A minibinder against a GNAT family acetyltransferase

The surface covered by the binder in this study took in one side of a helix, short stretches of strand, neighbouring loops and a segment from much further along the chain. It mixed acidic side chains with nonpolar and small polar ones. It belonged to an N-acetylglutamate synthase-like GNAT family acetyltransferase from Micromonosporaceae. All structures and changes in binding described here were computed by a model that evaluated predicted interfaces, and none was measured.

The target sequence was: MSTHTSDSRVTVRKAVADDAPFIDEALADAFGSTMMAVHDELVDATGDAAAVAERHGNRVGVITYRHDGTQTWEILSLAATEPGTGAGSALLDWLRAEAIRQRVTRLWLVTTNENLAALRFYQRRGFDLLRVERDAVTRARRLKPSIPLEDDGIPIRHELVLELRL

The 78-residue binder began as: GARELAIEKLEALKEGFKEEGKLGDIDREFFDEMIDELKSPDSSMKGANAVVAKYRKKVSPMVFLYVFEVYYALKKAQ

Every substitution was made in the binder, and each trial was built on and compared with the best design so far, called the parent. The first parent was the starting design, which the model could not place on the target with confidence.

The first trial combined R to H at position 56, in a loop, with P to M at position 61, in the fourth helix, and it came out behind in the prediction. The substitutions removed a dependable positive charge and a proline that constrained the backbone. Neither design had a reliable placement, so contacts could not explain the difference. The parent was kept.

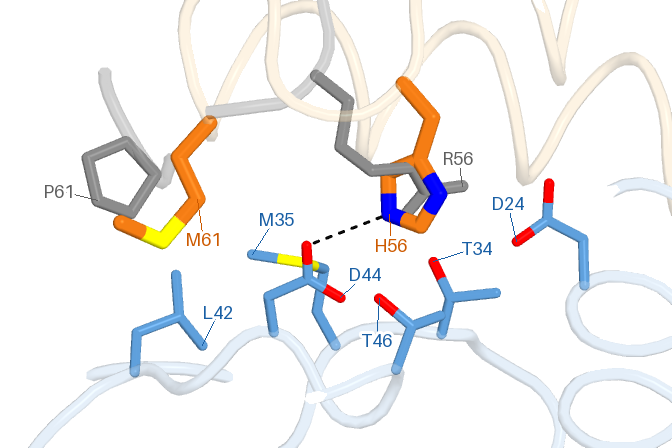
R to H at position 56 and P to M at position 61 near target D24, M35, L42 and D44, with old side chains gray, new ones orange and target residues blue. These views use one predicted model apiece and draw its polar contacts as dashes; a bond that most other predictions lack is treated as absent in the text.

S to T at position 44, in a loop, together with V to I at position 51, in the third helix, left predicted binding about the same. Each added a little bulk without much change in chemistry, and neither new side chain made consistent contact with the target. They were not carried forward.

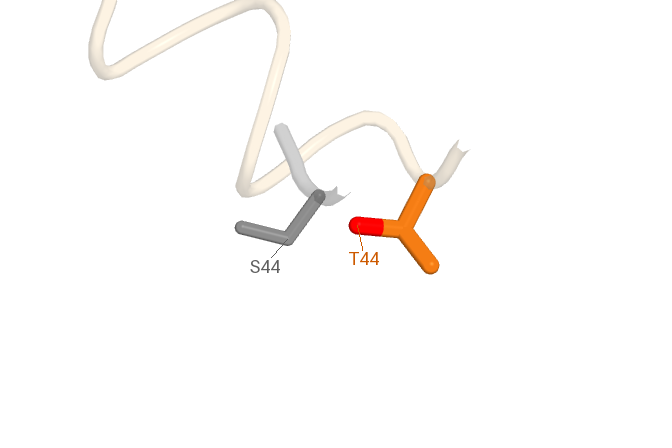
S to T at position 44, with no target residue near enough to be drawn.

M to Q at position 62, in the fourth helix, was predicted to improve binding. Where the parent's placement had been uncertain, the binder's Q62 now lay against target L42 and formed a hydrogen bond to the backbone of target L143. Glutamine is about as long as methionine but ends in an amide, which may have helped the helix settle by pairing with an exposed backbone group. This design became the parent.

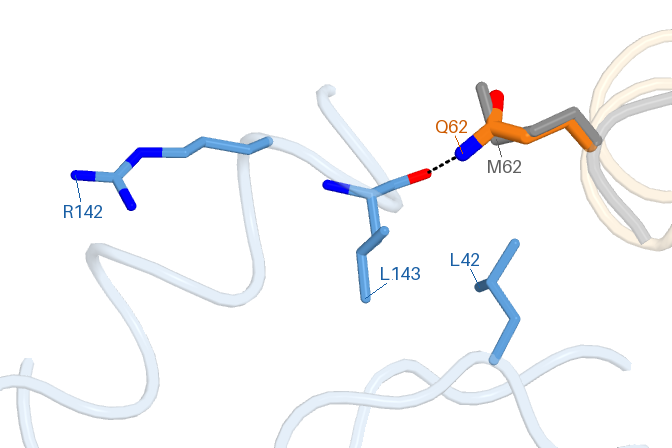
M to Q at position 62, with target L42, R142 and L143.

With L to H at position 65 and Y to L at position 66, both in the fourth helix, the design fell far behind in the prediction. In the parent, the binder's L65 had nestled among target M35, L42 and K144, while its Y66 rested on target P145. The variant had no dependable placement. A polar imidazole probably suited that largely nonpolar site poorly, and leucine offered no flat ring to the proline, but the two effects could not be separated. Both were discarded.

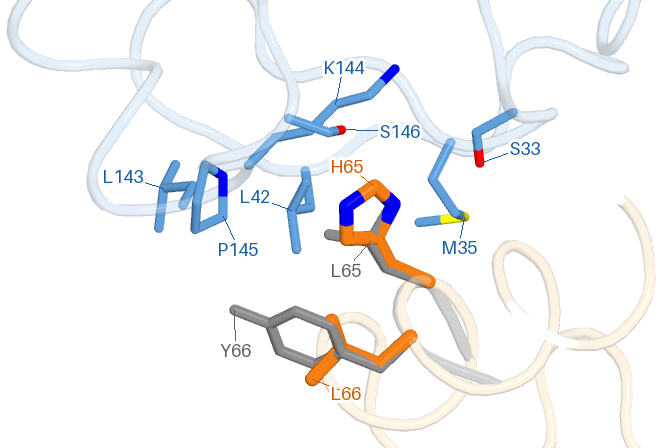
L to H at position 65 and Y to L at position 66, laid onto the parent's pose, with target M35, L42, K144 and P145.

Further along that helix, Y to W at position 72 and K to E at position 76 made no appreciable difference to predicted binding. The binder's Y72 had touched target A28 and D29, hydrogen bonding to D29 and its backbone. Tryptophan gave up those bonds but extended the contact to target E25. At position 76, a salt bridge to D29 gave way to two negative charges close together. The wider ring may have offset the losses, or the interactions with D29 may have counted for little. The parent stayed.

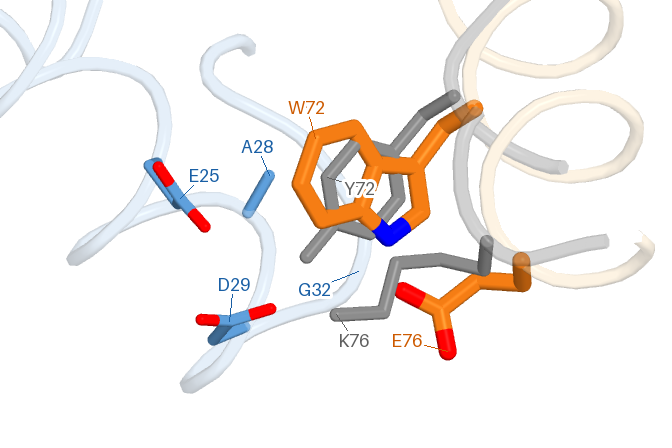
Y to W at position 72 and K to E at position 76, with target E25, A28, D29 and G32.

E to L at position 69, also in the fourth helix, was expected to give a weaker binder. The glutamate had formed a hydrogen bond with target S146, which a leucine side chain cannot do, and the variant could no longer be positioned reliably. As this substitution stood alone, it suggested that the site favored a polar partner for the serine. The glutamate was retained.

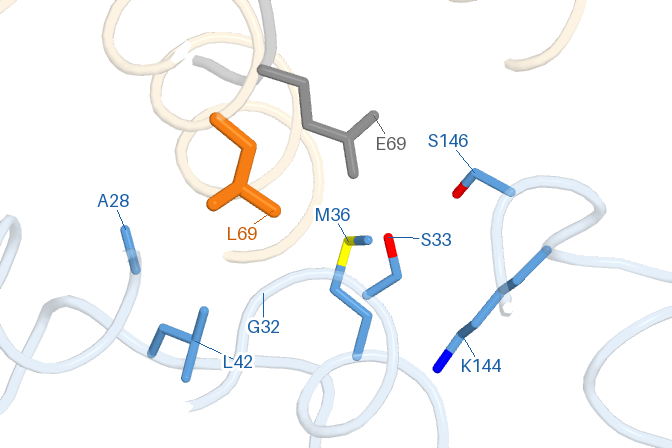
E to L at position 69, with target residues including S33, K144 and S146.

Pairing E to Y at position 69 with K to H at position 75, near the end of the same helix, was predicted to impair binding severely. The parent's hydrogen bond from E69 to target S146 and its salt bridge from K75 to target E25 were both at stake, and the placement became uncertain. Tyrosine can form hydrogen bonds, but it has neither the shape nor the charge of glutamate, and a mostly neutral histidine is a poor stand-in for lysine. Either could have contributed, and neither was kept.

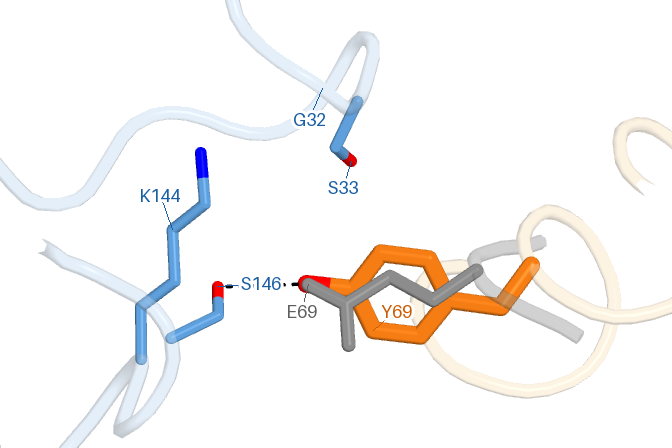
E to Y at position 69, with target G32, S33, K144 and S146.

L to F at position 65 with Y to S at position 66 gave what was expected to be a much weaker binder. The model found no convincing arrangement to replace the parent's contacts with target M35, L42, K144 and P145. Phenylalanine remained nonpolar but may have been too broad for the leucine's site, while serine was probably too small to cover the proline. The parent was unchanged.

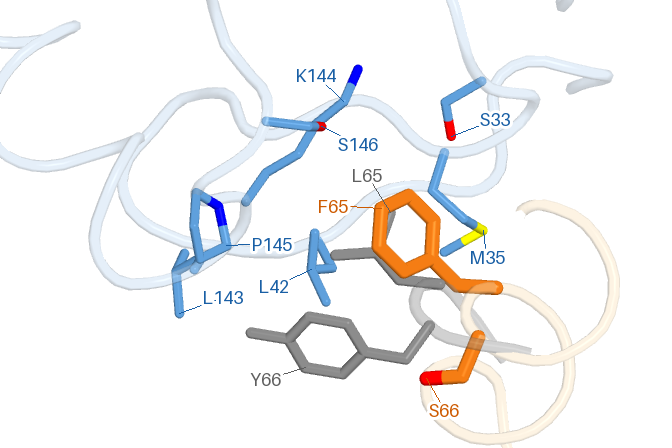
L to F at position 65 and Y to S at position 66, with target M35, L42, K144 and P145.

N to Y at position 49, in the third helix, combined with Q to S at position 62, came out ahead in the prediction. The asparagine had only grazed target D24, whereas the tyrosine lay against target P21 and D24 and hydrogen bonded to the aspartate. Meanwhile, the binder's S62 lost the bond to the backbone of target L143 and kept only marginal contact with L42. The contacts pointed to the tyrosine as the likelier source of the gain, although it was not tested alone. Both substitutions passed into the new parent.

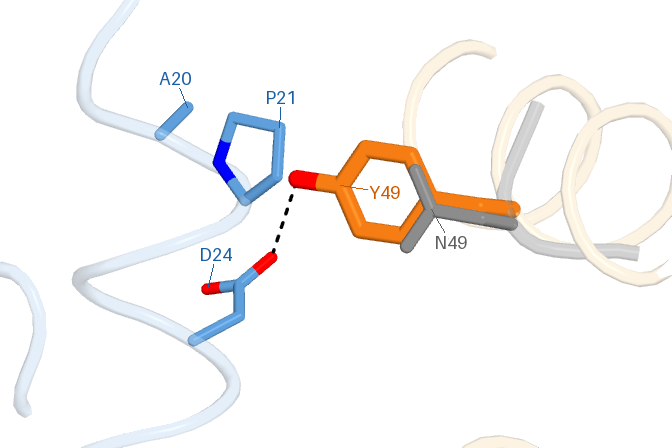
N to Y at position 49, with target A20, P21 and D24.

Predicted binding improved with E to K at position 11, in the first helix, and F to Y at position 64, in the fourth. Position 11 had no persistent contact with the target in either form, and both rings at position 64 leaned on target M35. Elsewhere, a salt bridge between the binder's R56 and target D44 disappeared. The contacts therefore did not explain the gain, though a more positive binder might have suited this acidic surface. Both substitutions were carried forward.

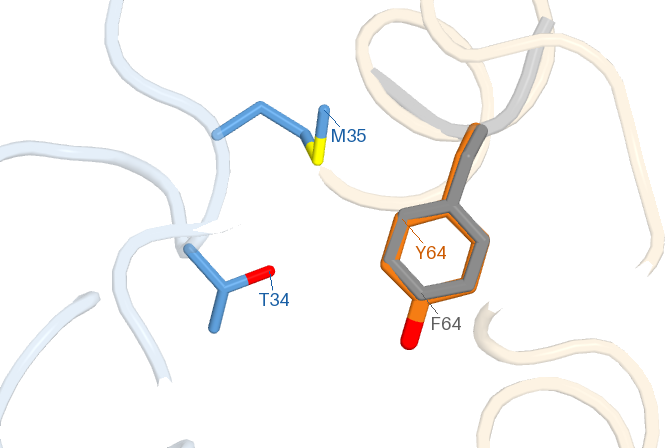
F to Y at position 64, with target T34 and M35.

S to Q at position 62 and F to S at position 68, both in the fourth helix, yielded a binder expected to be stronger. The restored glutamine regained firm contact with target L42. At position 68, a ring spread across target A28, S33 and T34 was exchanged for a hydroxyl that hydrogen bonded to S33, while the binder's Y72 lost its hold on target D29. A small polar residue may have fitted that polar loop better, but the glutamine could also have supplied the gain. This design became the parent.

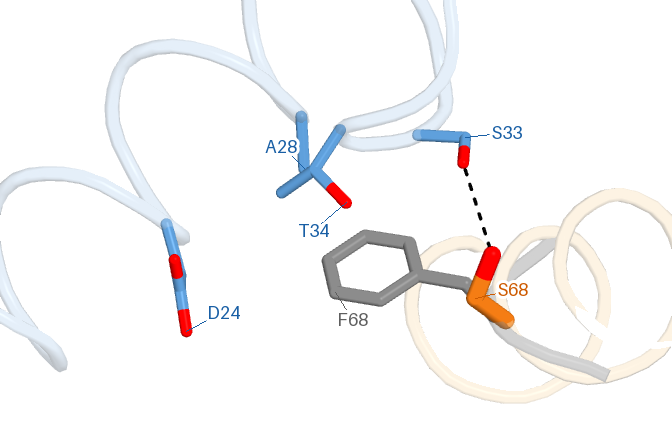
F to S at position 68, with target D24, A28, S33 and T34.

Y to F at position 64 together with S to F at position 68 was predicted to impair binding. The ring at position 64 still met target M35. The binder's F68 gave up the hydrogen bond to target S33 but touched D24, A28, S33 and T34, and its Y72 recovered a hydrogen bond to target D29. Broader contact thus did not mean better predicted binding. The result was consistent with a preference for a hydroxyl at one or both positions, and the parent kept both.

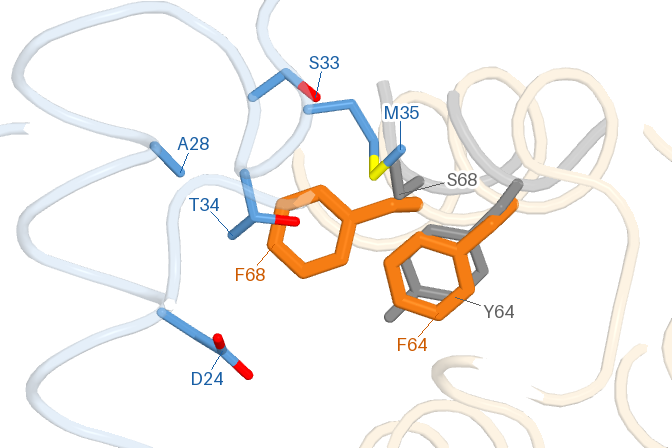
Y to F at position 64 and S to F at position 68, with target D24, A28, S33, T34 and M35.

The design bearing Y to I at position 64 and L to S at position 65 came out far behind in the prediction. Both original side chains had met target M35, with the leucine also reaching L42 and K144, and without them the binder had no secure placement. Removing an aromatic ring and making its neighbour small and polar probably left this nonpolar patch poorly covered. The pair was rejected.

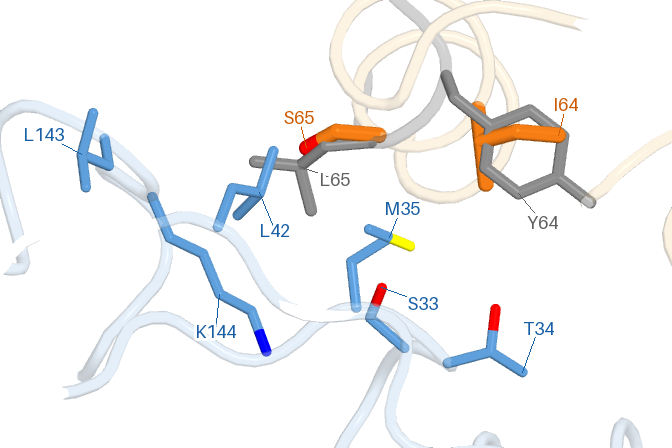
Y to I at position 64 and L to S at position 65, with target M35, L42 and K144.

A weaker binder was expected from Y to G at position 49 and Y to E at position 66. Glycine retained none of the tyrosine's steady contacts with target P21 and D24, and the glutamate only brushed target P145. Each substitution took an aromatic ring away from a proline, a plausible cost in both places, and glycine may also have loosened the third helix. Both tyrosines stayed in the parent.

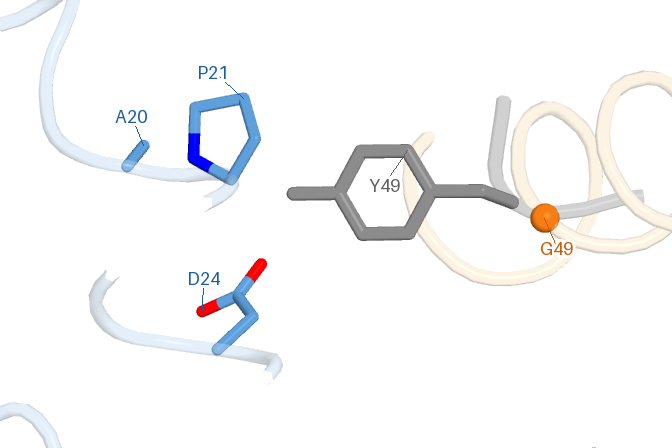
Y to G at position 49, with target A20, P21 and D24.

L to V at position 65, made alone, came out behind in the prediction. Valine touched the same target residues as leucine, M35, L42 and K144, so the list of partners did not account for the loss. Being shorter and branched close to the backbone, valine may have filled the site less completely, and it is also less favorable in a helix. The leucine remained.

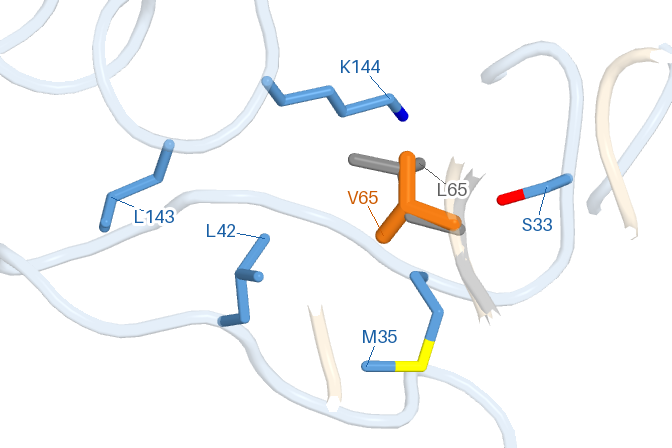
L to V at position 65, with target S33, M35, L42, L143 and K144.

The best design overall carried E to K at position 11, N to Y at position 49, M to Q at position 62, F to Y at position 64 and F to S at position 68. It came out far ahead of the starting design in the prediction, with a confidently modelled interface.

Its sequence was: GARELAIEKLKALKEGFKEEGKLGDIDREFFDEMIDELKSPDSSMKGAYAVVAKYRKKVSPQVYLYVSEVYYALKKAQ

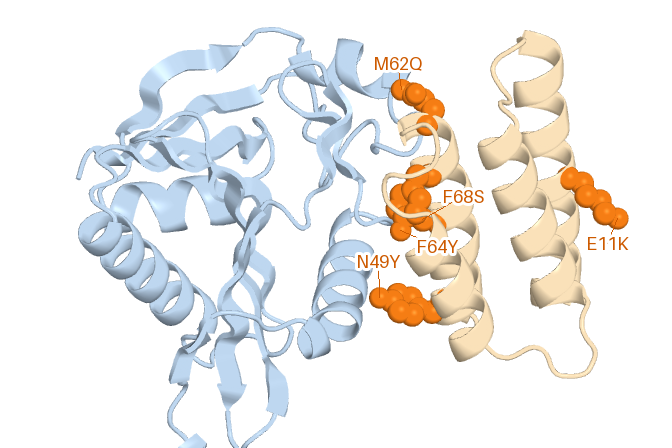
The whole final complex, with the target pale blue, the binder pale orange and the side chains that differ from the start shown as orange spheres.

The predictions favored an interface carried mainly by the binder's fourth helix. At its centre was a leucine at position 65, set among target M35, L42 and K144. Even valine fared worse there, and every paired substitution that put a polar or aromatic residue at that position fared far worse. Around it, the favored arrangement had aromatic rings at position 64 against target M35 and at position 66 against target P145, with the binder's P61 and Q62 on target L42.

Beyond that core, the predictions favored a glutamate at position 69 for target S146, a serine at position 68 for target S33 and a tyrosine at position 49 for target P21 and D24, although only the glutamate was tested in isolation. Position 72, over target A28, tolerated either large aromatic residue tried. Basic side chains met the target's acids in the final model, where the binder's K75 paired with E25, its R56 formed salt bridges with D24 and, once again, D44, and its K57 lay against D44. The changes to avoid, on this computed evidence, were replacing the central leucine, stripping the rings from the target's prolines, putting a nonpolar residue opposite target S146, and adding bulk at position 68 merely to touch more of the surface.